Side-chain recognition between a minibinder and a DUF4878 domain-containing protein

Target, a DUF4878 domain-containing protein from Nocardiaceae (possibly one domain of it): MAKRFVFAGVLSYALLTVGCSGESTPTAAEDPVGTLQSAAEEWATSFYSGDASAAYALFIRECQEKFSEEEFKAFSDVAQATPRTVTDVTAEVDSGKGTVGISFTEETDFDTNMPWVLVDGDWKTSDCAMRE

Starting minibinder, 83 residues: SELAKEIEALIKRLFKLVNDIVDALKEGDLEEAERLFEEYEETFEELKEKYEGFDEPSSTMRIKYAFLAKALEVMKKQIEARQ

A model of the two together, with the target as the first chain:
Amino acid sequence: MAKRFVFAGVLSYALLTVGCSGESTPTAAEDPVGTLQSAAEEWATSFYSGDASAAYALFIRECQEKFSEEEFKAFSDVAQATPRTVTDVTAEVDSGKGTVGISFTEETDFDTNMPWVLVDGDWKTSDCAMRE
Amino acid sequence: SELAKEIEALIKRLFKLVNDIVDALKEGDLEEAERLFEEYEETFEELKEKYEGFDEPSSTMRIKYAFLAKALEVMKKQIEARQ
């Protein structure tokens, strides 16, 4: 008789029982080249698909202070009208700084020296178009 | 300054033209896209002339100018590729 139904008393601390379910996403410290390649691919894919918000989030704050997301959306919309498919991302890393080259199937003219910096564990691009 | 205001107005107008050209391209209206792009080219040349004469542009102005110059190149290639 009388099974104790103490499950109703289980606290939100049930997360403690799953603390070992680690999602194995490498950090920039563990794989600086690979994480930079992934960030740059995300930027390019977002930019050329018209996902300006996703691409804008990958700029350093200094860039974001110089142009608004709305202004950047205009340029992303132009890029969407000329769709490009990323085929390769090359990356070189030196002490929390990176240089990226992005290749596309639809265009052979691409930026091979896109600067990136590591900010609080996340790769951000510092290419505010000031490099021109 | 009066020149700075003129430059900012041209920049604002060019960002609007980008949107209008993109809309025309998305609708497949190449004739309208070409017409708007000619207006973009003319407006950008006016901006370039004033910008080159402008002493010590802010980093914000330089960045926006660079975006609009890049957009000119991209849109030109797209319109030419569709002719």
């Amino acid at each position: 008789m009388a099974k104790r139904f103490v499950f109703a008393g289980v606290l939100s601390y049930a997360l403690l029982t799953v603390g070992c379910s680690g999602e194995s996403t490498p950090t920039a410290a563990e794989d600086p080249v690979g994480t930079l390649q992934s960030a740059a691919e995300e930027w390019a894919t977002s930019f050329y698909s018209g996902d300006a918000s996703a691409a804008y989030a990958l700029f350093i704050r200094e860039c974001q202070e110089k142009f608004s997301e709305e202004e950047f959306k205009a340029f992303s919309d132009v890029a969407q009208a000329t769709p490009r498919t990323v085929t390769d991302v090359t990356a070189e890393v030196d002490s929390g700084k990176g240089t990226v080259g992005i290749s596309f199937t639809e265009e052979t003219d691409f930026d091979t020296n896109m600067p990136w910096v590591l900010v609080d564990g996340d790769w951000k691009t510092s290419d505010c178009a000031m490099r021109e | 300054s009066e020149l700075a205001k003129e430059i900012e107005a041209l920049i604002k107008r060019l960002f609007k033209l980008v949107n209008d050209i993109v809309d025309a391209l998305k609708e497949g209206d190449l004739e309208e896209a070409e017409r708007l792009f000619e207006e973009y080219e003319e407006t950008f040349e006016e901006l370039k002339e004033k910008y080159e004469g402008f002493d010590e542009p802010s980093s914000t102005m330089r960045i926006k100018y660079a975006f609009l110059a890049k957009a000119l190149e991209v849109m030109k290639k797209q319109i030419e590729a569709r002719q």

The site centres on a largely helical stretch of the target, from Lys66 to Ala81. The binder's first helix lays Phe15, Val18 and Val22 along target Glu71, Ala74, Asp77 and Val78. Its third helix covers a hydrophobic patch around target Phe75 and Val78, with salt bridges on either side. All structures and binding outcomes here are computer predictions from a modelled interface, not measurements.

1. The first round applies Arg62Val/Lys64Glu/Phe67Ile/Lys70Tyr to the starting design. Binder Arg62 has no steady partner, Lys64 forms a salt bridge with target Glu71, and Lys70 lies against target Phe75. Binder Phe67 nestles among target Phe67, Phe72 and Phe75. Predicted binding is greatly reduced, and no reliable pose emerges. Placing like charges together while thinning an aromatic cluster is a plausible cause.

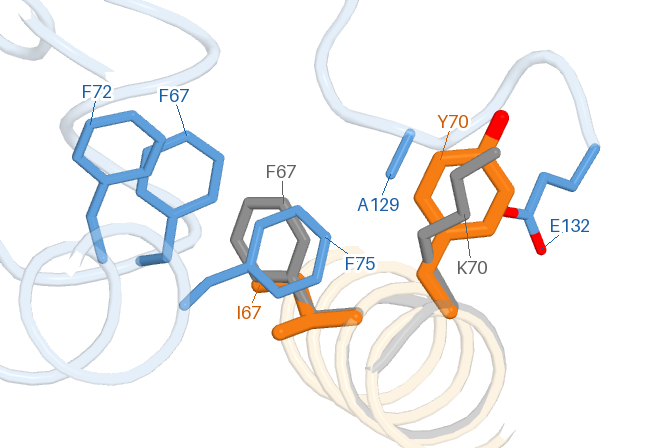
Phe67Ile/Lys70Tyr near target Phe67, Phe72 and Phe75, with old side chains gray, new ones orange and target residues blue. Dashes in these pictures mark polar contacts in a single prediction; the discussion ignores those that don't recur across predictions.

2. Lys26Tyr replaces a first-helix lysine that only grazes target Gln80. The replacement is expected to reduce affinity. The binder can no longer be placed with confidence, which so slight a contact does not explain.

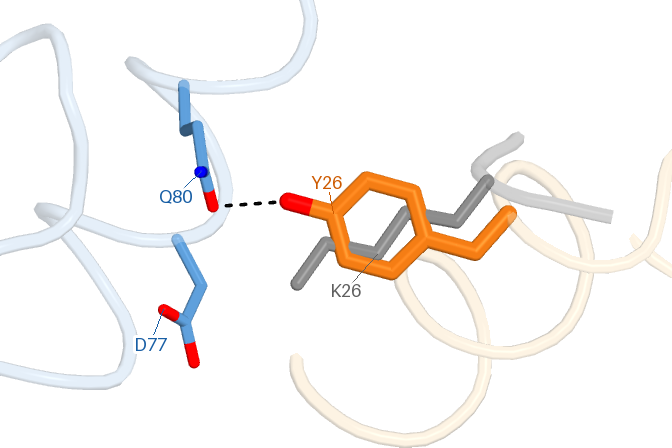
Lys26Tyr beside target Asp77 and Gln80.

3. Gln78Glu puts a charge late in the third helix, where the glutamine rests on target Ala81 and Thr82. Predicted binding is essentially unchanged, and the replacement is not kept. Glutamate still meets target Ala81, while binder Phe67 trades target Phe67 for Ala74. This edge apparently accepts either of these similarly shaped side chains.

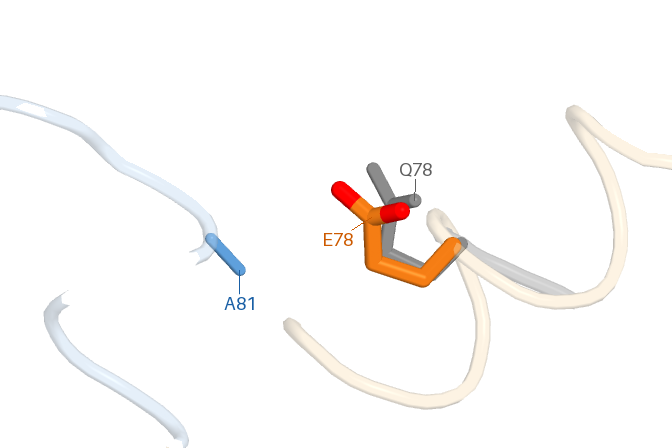
Gln78Glu beside target Ala81.

4. Phe15Leu/Lys77Thr alters a ring lying on target Glu71 and Ala74 and a lysine paired with target Glu107 and Asp109. Predicted binding is reduced. The pose becomes uncertain, and either the smaller hydrophobic surface or the missing charge could be responsible.

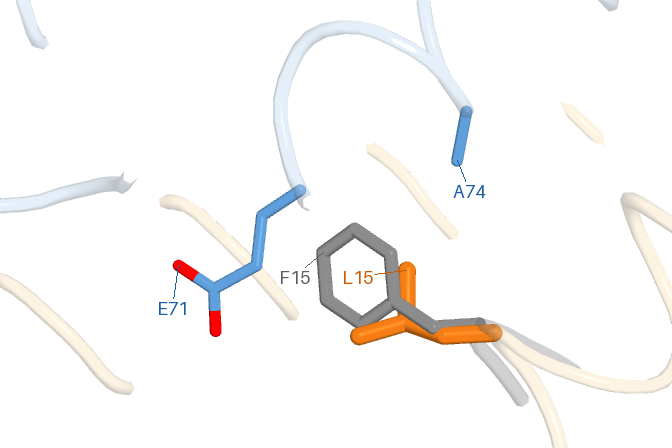
Phe15Leu near target Glu71 and Ala74.

5. Lys77Tyr changes only that lysine, the partner of target Glu107 and Asp109. Affinity is expected to stay about level, so the starting design remains the running best. Tyrosine finds no lasting contact, and binder Ser59 leaves target Lys66. The salt bridges seem dispensable, which points to Phe15Leu as the likelier cause in round 4.

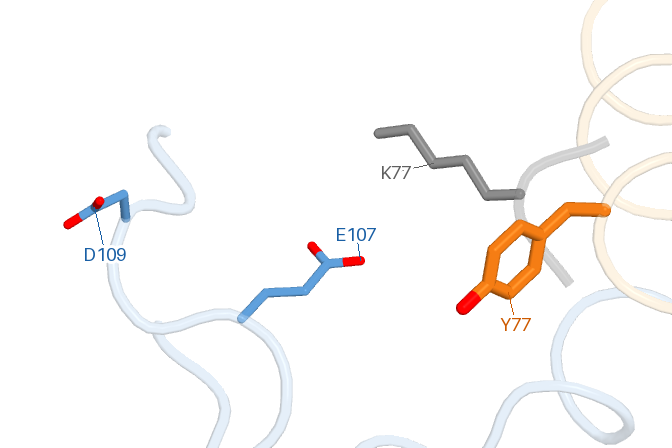
Lys77Tyr near target Glu107 and Asp109.

6. Lys26Leu returns to the lysine that brushes target Gln80. A large reduction in affinity is expected, with no dependable pose. Since leucine and tyrosine both remove a positive charge, attraction to nearby target Asp77 may matter more than direct contact suggests.

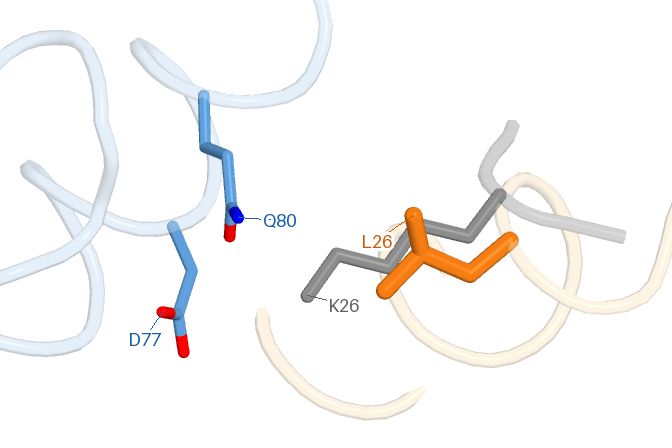
Lys26Leu beside target Asp77 and Gln80.

7. Val22Arg/Leu25Met changes a valine seated on target Asp77 and Val78 and a leucine without a regular partner. Predicted binding is reduced, and the placement is unresolved. Arginine could in principle pair with the aspartate, but may be poorly suited to the hydrophobic surface next to it.

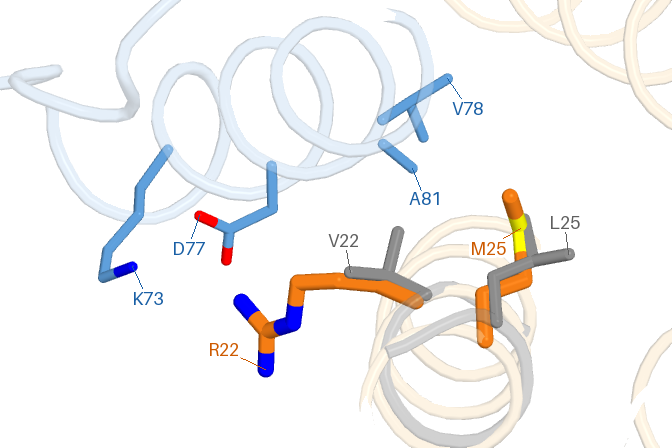
Val22Arg/Leu25Met near target Asp77, Val78 and Ala81.

8. Leu14Ala shortens a first-helix side chain that makes no steady contact with the target. Predicted binding is greatly improved, and this design becomes the running best. Ala14 also stays clear of the target, but the pose shifts. Binder Phe15 reaches target Phe75, and binder Asn19 hydrogen-bonds to the backbone of target Glu70 and Ala74. Meanwhile, binder Val22 leaves target Val78, and binder Ser59 and Ile63 leave target Lys66. The effect is presumably indirect, with a smaller side chain letting the helices settle differently.

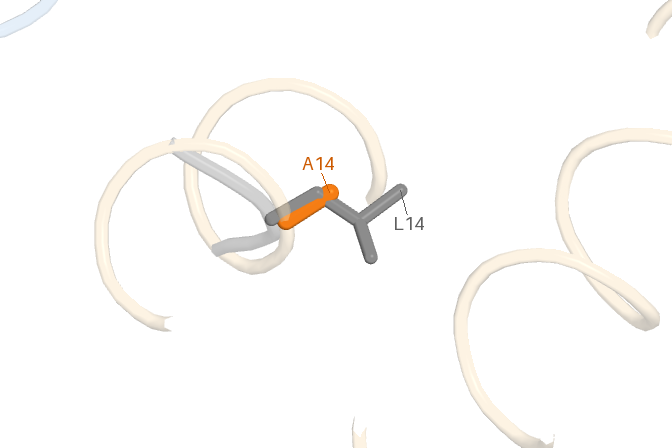
Leu14Ala, with no target residue close enough to draw.

9. Phe15Asn/Asn19Ala replaces the ring covering target Glu71, Ala74 and Phe75 and the amide bonded to the target backbone. The pair is expected to reduce affinity sharply. No convincing pose remains, probably because asparagine offers little hydrophobic surface and alanine's side chain cannot form hydrogen bonds.

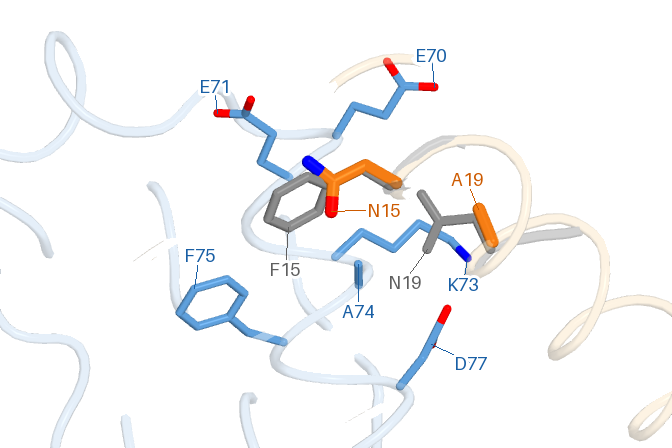
Phe15Asn/Asn19Ala near target Glu70, Glu71, Ala74 and Phe75.

10. Phe15Arg/Asn19Tyr/Thr60Tyr/Phe67Trp changes the same two residues and two in the third helix. Binder Thr60 skims target Lys66 and Phe67, while binder Phe67 sits on target Ala74, Phe75 and Val78. Predicted binding is much reduced, leaving the arrangement in doubt. Four longer or bulkier side chains may overcrowd a closely fitted face.

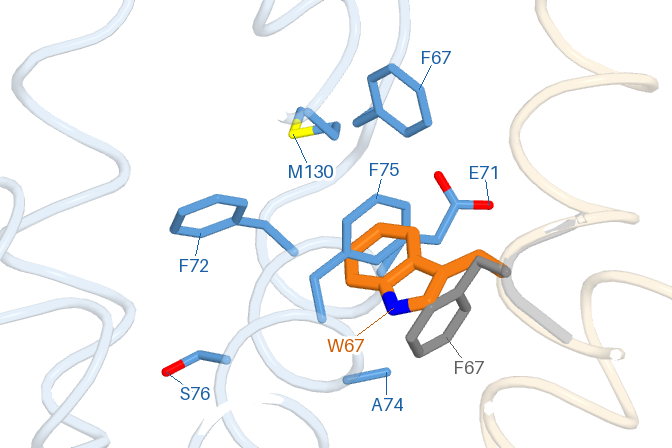
Phe67Trp near target Phe72, Ala74 and Phe75.

11. The next round is Val22Leu/Lys26Gln/Ile63Leu/Val74Lys. In the running best, Val22 touches target Asp77 and Lys26 forms a salt bridge with it. Binder Ile63 meets target Phe67 and Ala129, and binder Val74 meets target Val78. Expected affinity is strongly reduced. Leu22 and Lys74 retain their partners and Leu63 lies on target Ala129 and Met130, but Gln26 loses the salt bridge. That loss fits rounds 2 and 6, although a charge against target Val78 may also be costly.

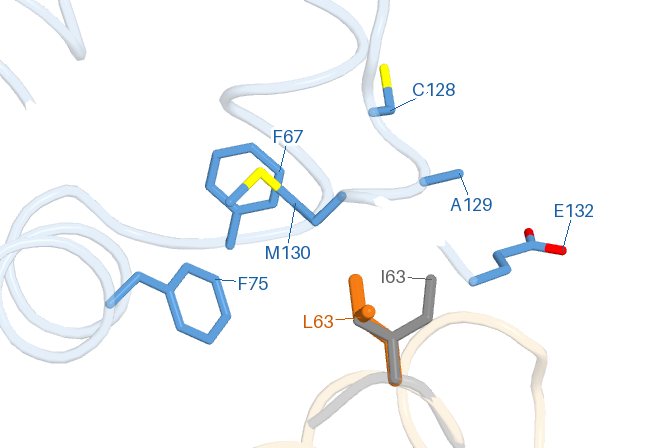
Ile63Leu near target Phe67, Ala129 and Met130.

12. Lys16Arg/Asn19Asp/Phe67Tyr/Ala71Tyr alters an unpartnered lysine, the backbone-bonding asparagine, the third-helix ring on target Phe75 and an alanine just reaching target Val78. Predicted binding is greatly reduced, with no trustworthy pose. Aspartate cannot donate the amide's hydrogen bonds, and the tyrosines may crowd the hydrophobic patch, but their effects cannot be separated.

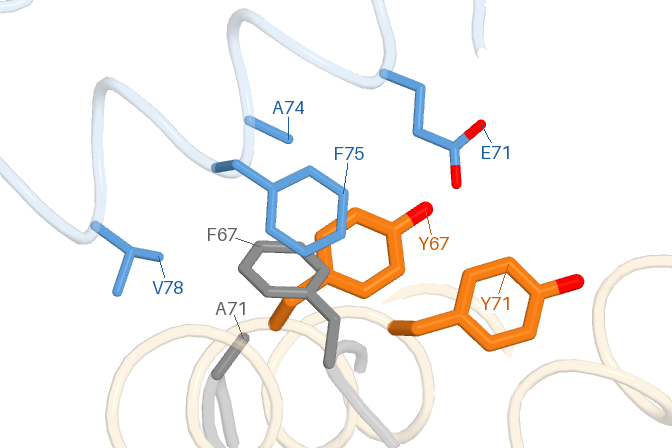
Phe67Tyr/Ala71Tyr near target Ala74, Phe75 and Val78.

13. Ile63Val trims one carbon from the side chain touching target Phe67 and Ala129. This is expected to reduce affinity greatly. Valine retains only target Phe67, and binder Asn19 loses its hydrogen bond to target Ala74. Shorter reach here seems to disturb the seating of the first helix too.

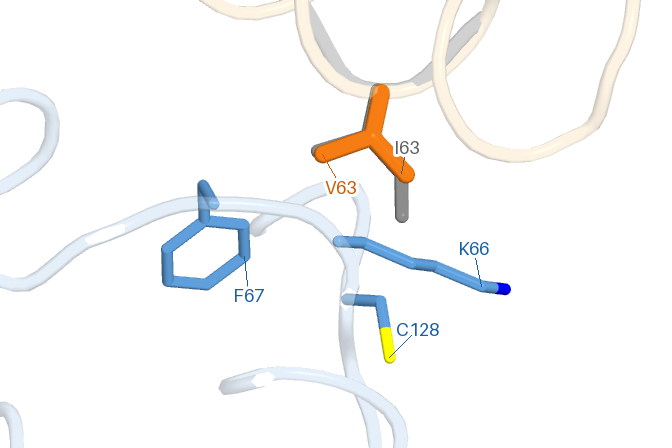
Ile63Val near target Lys66, Phe67 and Cys128.

14. Val22Phe/Ile63Met replaces the valine on target Asp77 and the isoleucine on target Phe67 and Ala129. Predicted binding is improved, and both replacements join the running best. Phe22 spans target Asp77 and Val78, while Met63 reaches target Phe75. Fuller hydrophobic coverage is the likely benefit, though either replacement could supply it.

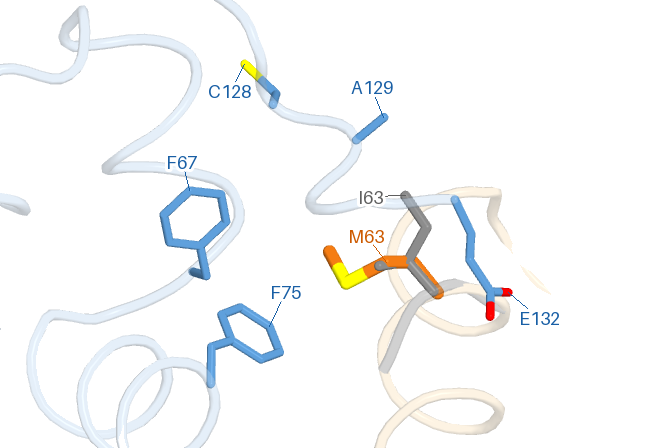
Ile63Met near target Phe67, Phe75 and Ala129.

15. Ser58Thr/Thr60Ile/Ala66Pro/Lys70Tyr alters the third helix and the loop before it. Of the old residues, only Thr60 steadily touches the target, at Lys66. A large reduction in predicted binding follows, and the pose is indeterminate. Proline is a natural suspect because it interrupts a helix's backbone hydrogen bonding, but it is not tested alone.

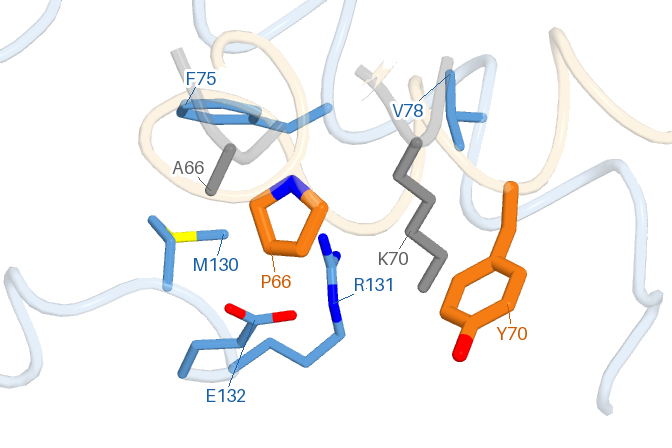
Ala66Pro/Lys70Tyr near target Phe75, Met130 and Glu132.

16. Met63Ile/Lys77Arg changes the methionine on target Phe75 and a lysine that now lacks a partner. Predicted binding is about the same, and the running best stands. Ile63 meets target Phe67, Ala129 and Met130, while Arg77 stays free. Isoleucine and methionine appear interchangeable, suggesting that Phe22 supplies the gain in round 14.

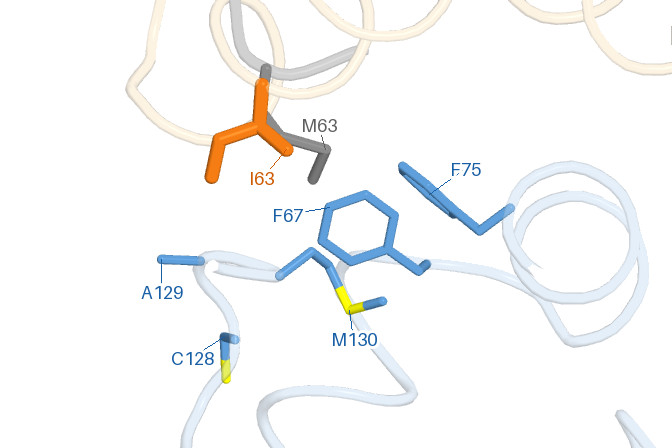
Met63Ile near target Phe67, Phe75, Ala129 and Met130.

17. Asn19Tyr/Phe22Glu/Phe67Asp/Lys70Gln replaces the amide bonded to the target backbone, two rings that share target Val78, and a lysine with no persistent contact. The set is expected to reduce affinity severely. No clear pose survives, plausibly because the amide is gone and carboxylates now face hydrophobic surface and target Asp77.

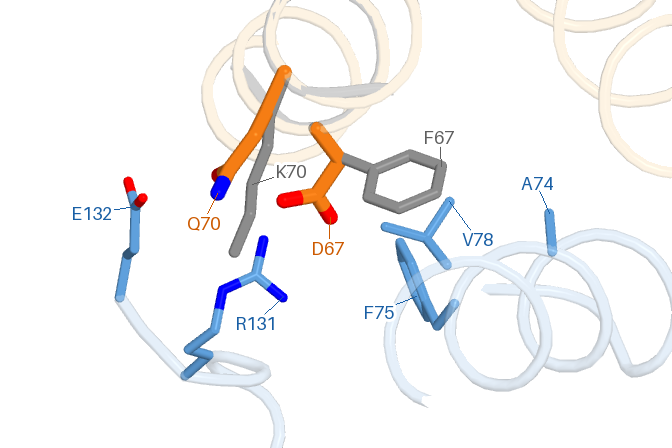
Phe67Asp/Lys70Gln near target Phe75, Val78 and Glu132.

18. Ala4Glu/Lys5Arg/Lys16Ser/Met63Glu changes three first-helix residues without steady target contacts, along with the methionine on target Phe75. These replacements are expected to enhance affinity, and all are carried forward. Glu63 forms a salt bridge with target Lys66 and rests on target Met130. Ser16 grazes target Glu70, while Glu4 and Arg5 remain unengaged. The new charge pair is a reasonable explanation, though its share is not isolated.

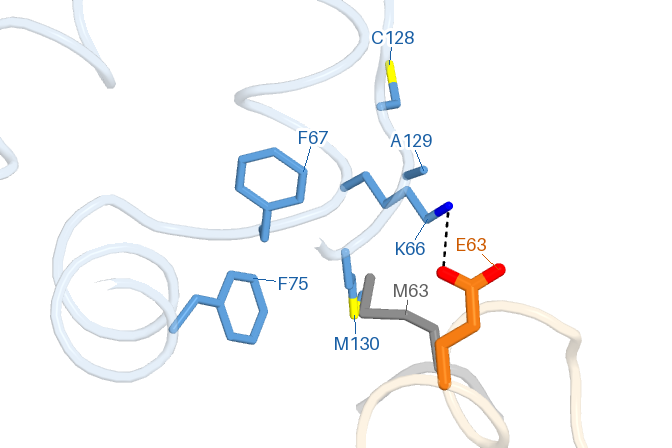
Met63Glu near target Lys66, Phe75 and Met130.

The overall best is the design from round 18, which differs from the start by Ala4Glu/Lys5Arg/Leu14Ala/Lys16Ser/Val22Phe/Ile63Glu. Its predicted binding is greatly improved over the start, and its interface is modelled with confidence.

Final sequence: SELEREIEALIKRAFSLVNDIFDALKEGDLEEAERLFEEYEETFEELKEKYEGFDEPSSTMREKYAFLAKALEVMKKQIEARQ

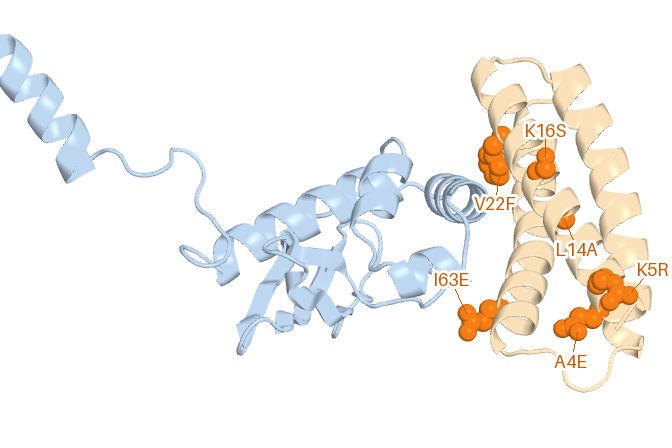
The final complex, with the target pale blue, the binder pale orange and side chains that differ from the start as orange spheres.

The predictions favor an aromatic centre on the binder: Phe15 and Phe67 over target Ala74 and Phe75, and Phe22 along target Asp77, Val78 and Ala81. Compact hydrophobic side chains at binder positions 18 and 74 support it. A small amide at position 19 bonds to the target backbone, and alanine is strongly preferred to leucine at position 14, despite lying outside the interface.

Around this centre, the predictions favor complementary charges. The best supported is binder Lys26, opposite target Asp77. Binder Asp23, Glu63, Lys64 and Lys70 also pair with target Lys73, Lys66, Glu71 and Glu132, respectively. Position 63 appears to need more reach than valine offers, whereas positions 77 and 78 tolerate some change. The predictions argue against neutralising Lys26 and, on the less direct evidence of combined replacements, against losing Asn19, putting proline in the third helix, or shrinking, charging or overcrowding the hydrophobic centre.